# Mutating a minibinder against a UBN2 domain-containing protein

The starting design is a 91-residue helical minibinder, modelled against a mostly helical face of a UBN2 domain-containing protein from Pentapetalae.

Target sequence: MKFNGLNFSEWSEQVQFHLGVLDLDLALSTDKPVALTDTSSTEQRSFHKVWEMSNRLSLMFMRMTVTNNIKSTIPATDNAKEFMQSVENLSQSKSADKSRAGTLMGTLTTIKYDGSRTMHEHVTEMANIAARLRSMGMKVDESFLV

Starting binder: SEEEEREVEEIIEAAKEWFRSIVDRAERRLRRRGIEVDEERFERLLREDFREIERRGREIFSRPGDPFDKLLEFLIFVSNLAERFAEEIAQ

A model of the two together, with the target as the first chain:
Amino acid sequence: MKFNGLNFSEWSEQVQFHLGVLDLDLALSTDKPVALTDTSSTEQRSFHKVWEMSNRLSLMFMRMTVTNNIKSTIPATDNAKEFMQSVENLSQSKSADKSRAGTLMGTLTTIKYDGSRTMHEHVTEMANIAARLRSMGMKVDESFLV
Amino acid sequence: SEEEEREVEEIIEAAKEWFRSIVDRAERRLRRRGIEVDEERFERLLREDFREIERRGREIFSRPGDPFDKLLEFLIFVSNLAERFAEEIAQ
């Protein structure tokens, strides 16, 4: 499977599972370590190397499992946690758009004239809802609005 | 696609670096135990295994199928190859 814009939870579980099997998931669970200096310990240098390998392989893993058209919209990064966060942000944005479109379509299909407004105000509200749906890429038939 | 081919070559190069890190650690462990490692033999085996990693990676990623399955298959192959390398240099 690949990330399709909406399946973040499933995709991220697969990423973490596969990298975890290989002990390569360190960079997904921890932040980039502080830069090495001349006084850095052997332990700090070792951790830095393990983290950098995990980070590089995690990034490659994630990039190969995201569709190309979506990949072009993700900000460039050399940090695996940042890449994962950007994928999550994109998925949340697309899910919100889908939910909002569904709410607007539901309103449009159930909207009733109740006499508390002029007919002009009623028709104007329907036209505004249809315009918002069209701005999201939805096709709204003119006959639907009559 | 050209982008997918570029990404395949990038993962192959990253896998070779991962392989190198594993075998370098194995060499250091052997030396700490007082086991002598022939450097010329080490470098020859490294070149041979790098070629195998490249061949296998290109083969795996040329197949249709789930990218998660292909990635796992490839990296398991690399890990197993590194174990065999470590056994070879200990002889």

On the binder's first helix, Glu7 forms a salt bridge with target Lys71, Ile11 rests on target Met60 and Met64, and Trp18 covers target Leu24, Met53 and Leu57. Its third helix supplies Phe68, Leu71, Leu72 and Leu75 to a largely hydrophobic surface.

All structures and effects here come from computer predictions, not measurements. Each variant mutates the parent sequence, meaning the best binder so far.

## 1. Should I worry about leucine in place of Glu4 and isoleucine in place of Glu7?

Result: Yes, binding is predicted to worsen sharply. The mutations remove Glu7's salt bridge to target Lys71 and Glu4's faint contact with target Asn68. No reliable pose emerges, so the new contacts are unknown.

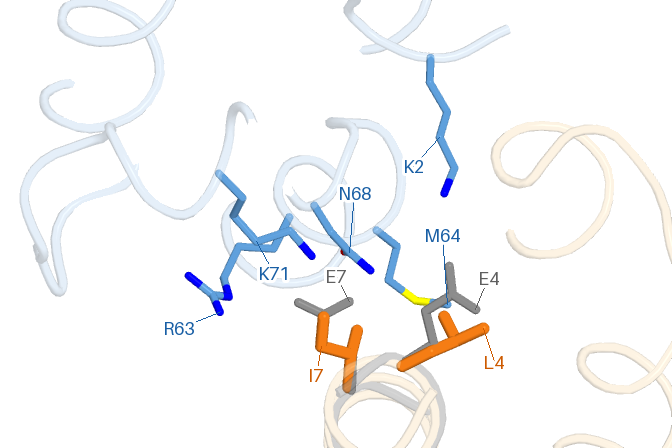
Leu4 and Ile7 overlaid on the parent's pose near target Asn68 and Lys71, with old side chains gray, new ones orange and target residues blue. In every panel, a dashed line is a polar contact in that particular model; the text counts only contacts that most of the models share.

## 2. Do alanine in place of Glu7 and glutamine in place of Glu10 affect binding?

Result: Yes, they greatly weaken predicted binding, leaving the pose uncertain. Glu10 only grazes target Met60, so the likelier cost is Ala7, which gives up the salt bridge and offers little packing in return.

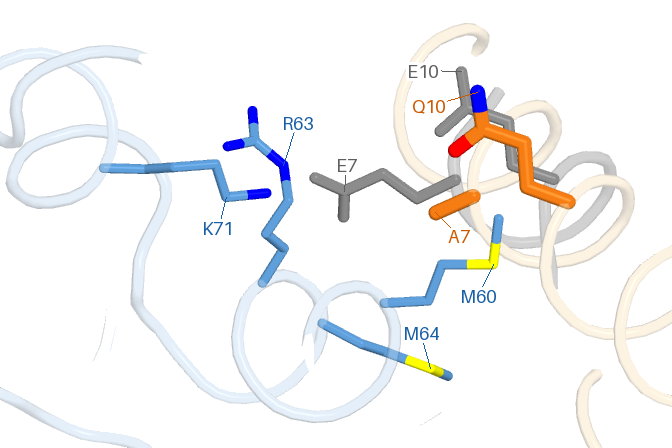
Ala7 and Gln10 with target Met60, Arg63, Met64 and Lys71.

## 3. How does the variant with glutamine in place of Ser1 bind?

Result: It is expected to bind much as the parent sequence does. Neither side chain at this tip of the binder keeps a lasting contact with the target.

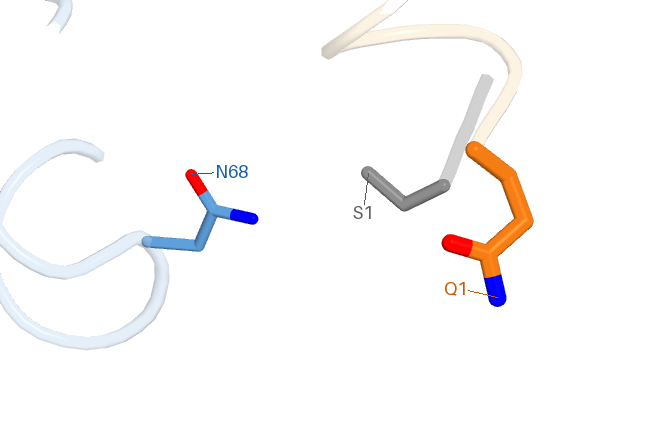
Glutamine in place of Ser1, with target Asn68.

## 4. Could valine in place of Phe68 and leucine in place of Ile76 wreck binding?

Result: They do weaken predicted binding, and no dependable pose remains. Phe68's ring reaches target Met1, Trp11, Gln14, Val15, His18, Phe61 and Thr65, while Ile76 just brushes target Leu22. Valine branches next to the backbone and may suit this helix poorly, though its effect is not isolated.

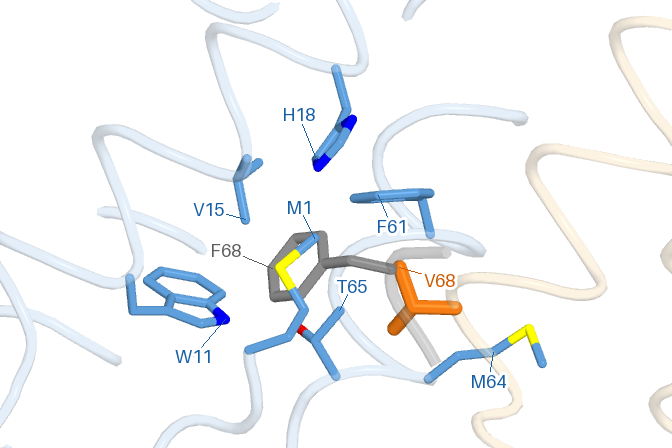
Valine in place of Phe68, with target Trp11, His18, Phe61 and Thr65.

## 5. Do isoleucine in place of Glu4 and phenylalanine in place of Trp18 change anything?

Result: Yes, modelled binding is far weaker, with no trustworthy pose. Glu4 is peripheral, whereas Trp18 spans target Leu24, Met53 and Leu57. A smaller ring may cover that patch less well.

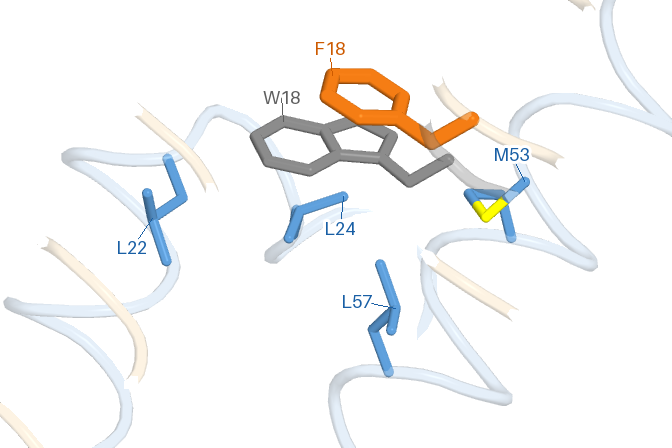
Phenylalanine in place of Trp18, with target Leu22, Leu24, Met53 and Leu57.

## 6. How does the variant with alanine in place of Glu3 and serine in place of Glu7 compare?

Result: It is predicted to bind far more weakly, and cannot be placed with confidence. Glu3 skims target Asn68 and Lys71, so the pair removes two negative charges near that lysine, probably without useful replacement contacts.

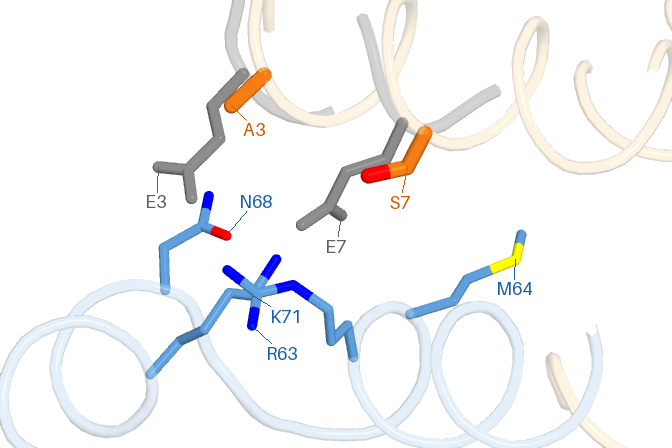
Ala3 and Ser7 with target Arg63, Met64, Asn68 and Lys71.

## 7. Should I worry about phenylalanine in place of Glu7 and methionine in place of the binder's Phe61?

Result: Yes, binding is predicted to worsen. Phe7 trades the salt bridge for packing against target Leu57, Met60, Phe61 and Met64, but the binder shifts. Its Ile11 leaves both target methionines, Trp18 leaves target Leu24, and position 61 loses target Met64. New salt bridges, from Glu3 to target Arg63 and Glu10 to target Arg56, apparently do not compensate.

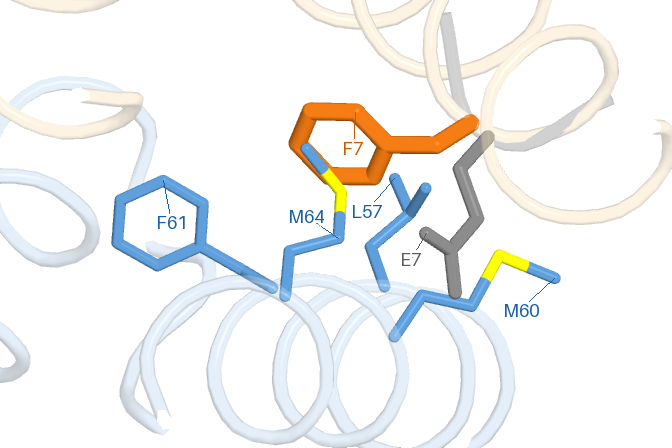
Phenylalanine in place of Glu7, with the old binder overlaid on the new pose beside target Leu57, Met60, Phe61 and Met64.

## 8. Does isoleucine in place of Phe68 do anything to binding?

Result: Yes, predicted binding falls steeply and the pose becomes unreliable. This lone mutation exchanges a flat, widely contacting ring for a side chain branched like valine, again suggesting an awkward shape for the site.

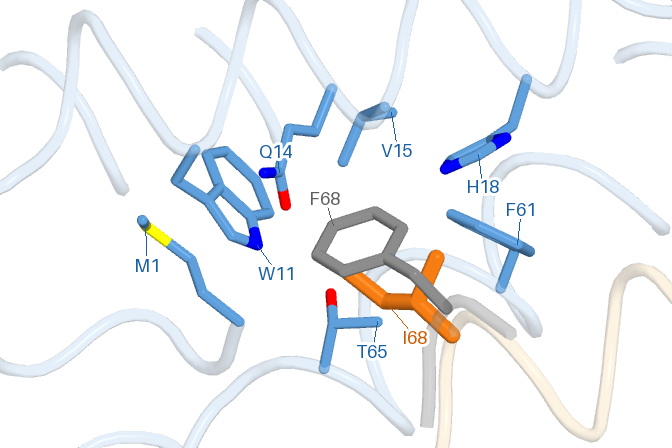
Isoleucine in place of Phe68, with target Trp11, Val15, His18 and Phe61.

## 9. How does the variant with methionine in place of Glu7 and lysine in place of Ser79 bind?

Result: It is predicted to bind far more tightly and becomes the parent sequence. Flexible Met7 gives up target Lys71 to lie against target Arg63 and Met64. Lys79 forms a salt bridge with target Asp23, where serine had no stable contact. Either mutation could drive the gain, but the original salt bridge is evidently dispensable.

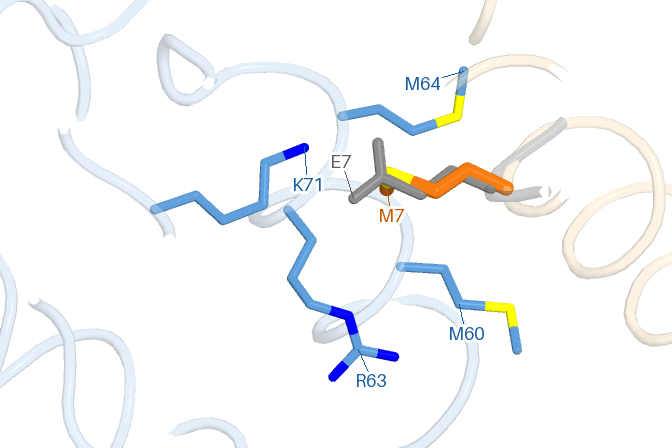
Methionine in place of Glu7, with target Met60, Arg63, Met64 and Lys71.

## 10. Could serine in place of Phe68 wreck binding?

Result: No, it should enhance predicted binding, and this variant becomes the parent sequence. Ser68 touches only target Phe61 and Met64, but the binder's Glu17, Ser21 and Arg25 now meet target Met53, Lys49 and Val50, respectively. Removing the ring may let the first helix settle differently. That seems to outweigh losing Met7's contact with target Arg63, Ile11's with target Met60, and Asp66's hydrogen bond to the target Met1 backbone.

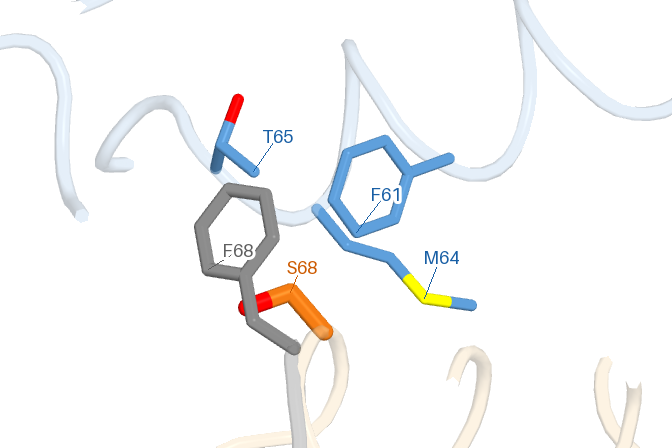
Serine in place of Phe68, with the old binder overlaid on the new pose beside target Phe61, Met64 and Thr65.

## 11. Do glutamate in place of Asp66 and alanine in place of Ser68 affect binding?

Result: Not really, they are predicted to be neutral, so the parent sequence stays. Glu66 preserves Asp66's salt bridge to target Lys2, and Ala68 still touches target Phe61 and Met64. Small size seems to matter more than serine's hydroxyl.

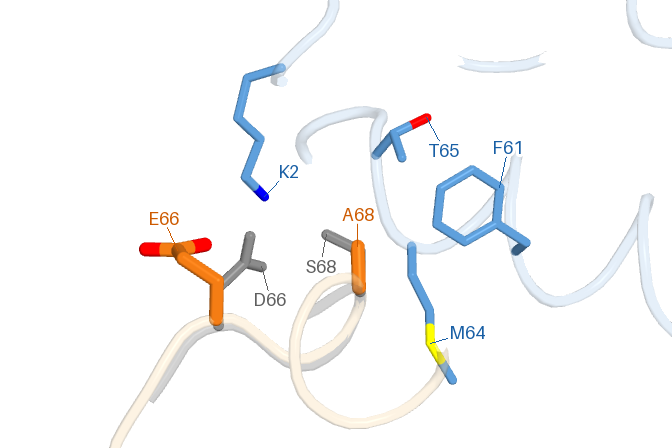
Glu66 and Ala68 with target Lys2, Phe61, Met64 and Thr65.

## 12. How does the variant with tryptophan in place of Ile11 and leucine in place of Trp18 compare?

Result: Its modelled binding is much weaker. Trp11 adds target Met60 and Phe61 to its Met64 contact, but Leu18 keeps only target Met53 and Leu57, losing Leu22 and Leu24. The binder's Ala14, Ser21 and Arg25 also lose contacts, suggesting that the relocated bulk unsettles the first helix.

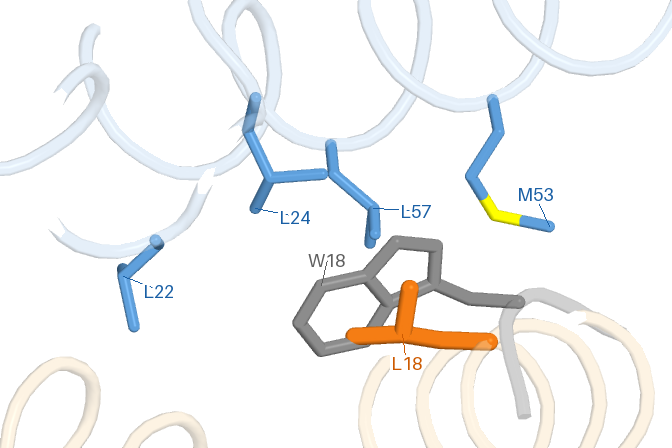
Leucine in place of Trp18, with target Leu22, Leu24, Met53 and Leu57.

## 13. Should I worry about tyrosine in place of Arg25 and isoleucine in place of Ser68?

Result: Yes, binding is predicted to worsen greatly. Tyr25 loses arginine's contact with target Val50. Ile68 leaves target Met64 and gains target Met1 and Thr65, while the binder's Asp66 loses its salt bridge and Leu71 and Leu75 each lose a partner. Branching at 68 may again be responsible, though both mutations could contribute.

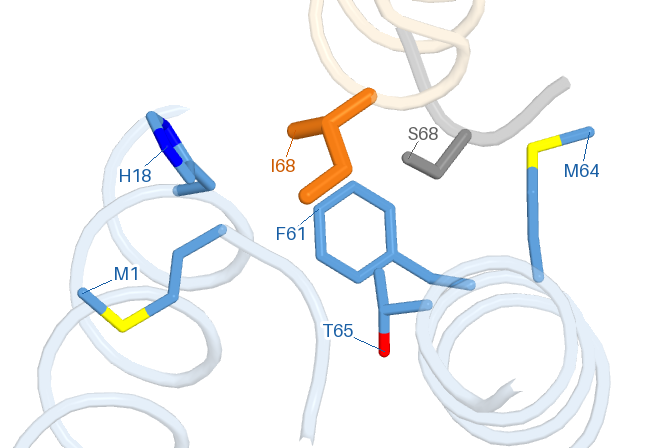
Isoleucine in place of Ser68, with target Met1, Phe61, Met64 and Thr65.

## 14. Do aspartate in place of Glu17 and serine in place of Leu71 change anything?

Result: Yes, they weaken predicted binding. Shorter Asp17 avoids the like charge of target Glu52 and keeps its salt bridge to target Arg56, but loses the one to target Lys49. Polar Ser71 retains target Phe61 while losing Met60 and Met64. Both losses plausibly matter.

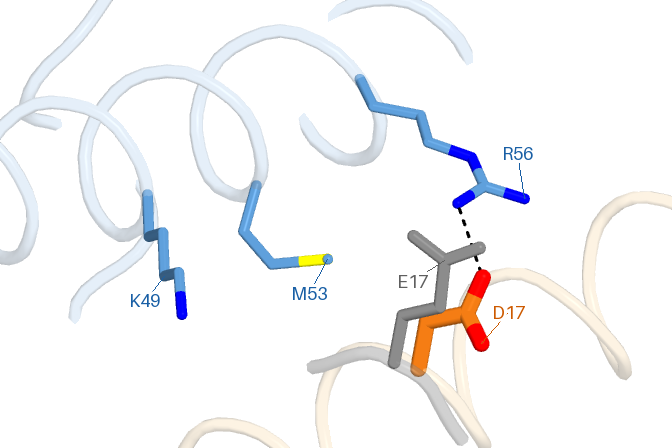
Aspartate in place of Glu17, with target Lys49, Met53 and Arg56.

## 15. How does the variant with methionine in place of Glu10 bind?

Result: It is expected to bind about as well as the parent sequence, which is retained. Glu10 only skirts target Arg56 and Met60, and Met10 finds no consistent partner. The binder's Ala14 loses both those target residues at little apparent cost.

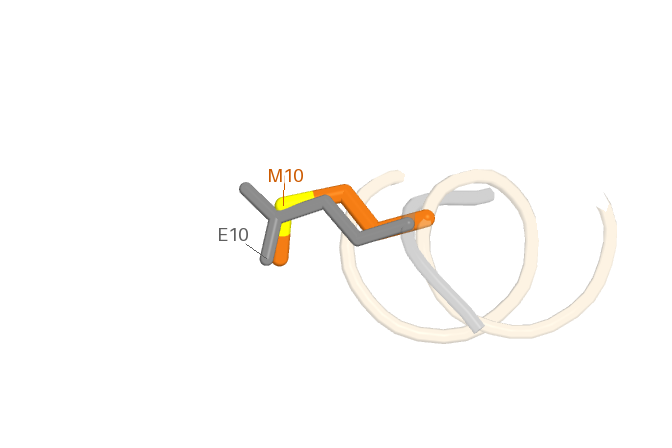
Methionine in place of Glu10, with no target residue close enough to draw.

## 16. Could histidine in place of Leu75 wreck binding?

Result: Yes, predicted binding is far worse. Leu75 bridges target Leu22 and Leu57, but His75 reaches only Leu22, and the binder's Glu17, Ser21 and Arg25 lose packing too. A polar ring probably suits this hydrophobic patch poorly.

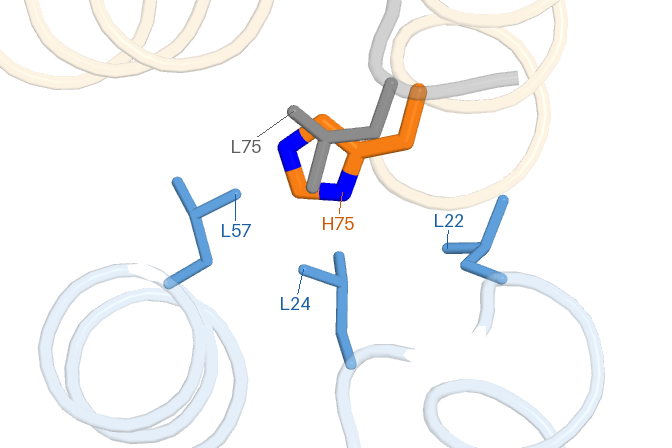
Histidine in place of Leu75, with target Leu22, Leu24 and Leu57.

## What does this target want from a binder?

The best design is variant 10, carrying Met7, Ser68 and Lys79. It is predicted to bind far better than the start, with a confidently modelled interface.

Final binder: SEEEERMVEEIIEAAKEWFRSIVDRAERRLRRRGIEVDEERFERLLREDFREIERRGREIFSRPGDPSDKLLEFLIFVKNLAERFAEEIAQ

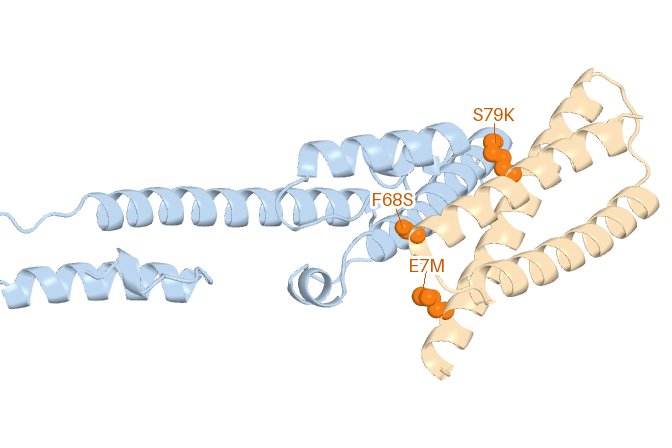
The final complex, with the target pale blue, the binder pale orange and the mutated side chains as orange spheres.

The predictions favor a hydrophobic core: binder Trp18 over target Leu22, Leu24, Met53 and Leu57, binder Leu75 between target Leu22 and Leu57, and binder Leu71 against target Met60, Phe61 and Met64. In this arrangement they prefer serine or alanine at binder position 68. Met7 arrives together with Lys79 but keeps no clear final contact, so its own value is uncertain.

Around the core, the favored designs pair charges: binder Glu17 with target Lys49 and Arg56, an acidic residue at 66 with target Lys2, and binder Lys79 with target Asp23. Binder positions 1 and 10 look tolerant.

The predictions argue against histidine at 75 and isoleucine at 68. Valine at 68, smaller side chains at 18 and serine at 71 also look unfavorable, though each appears only alongside another mutation.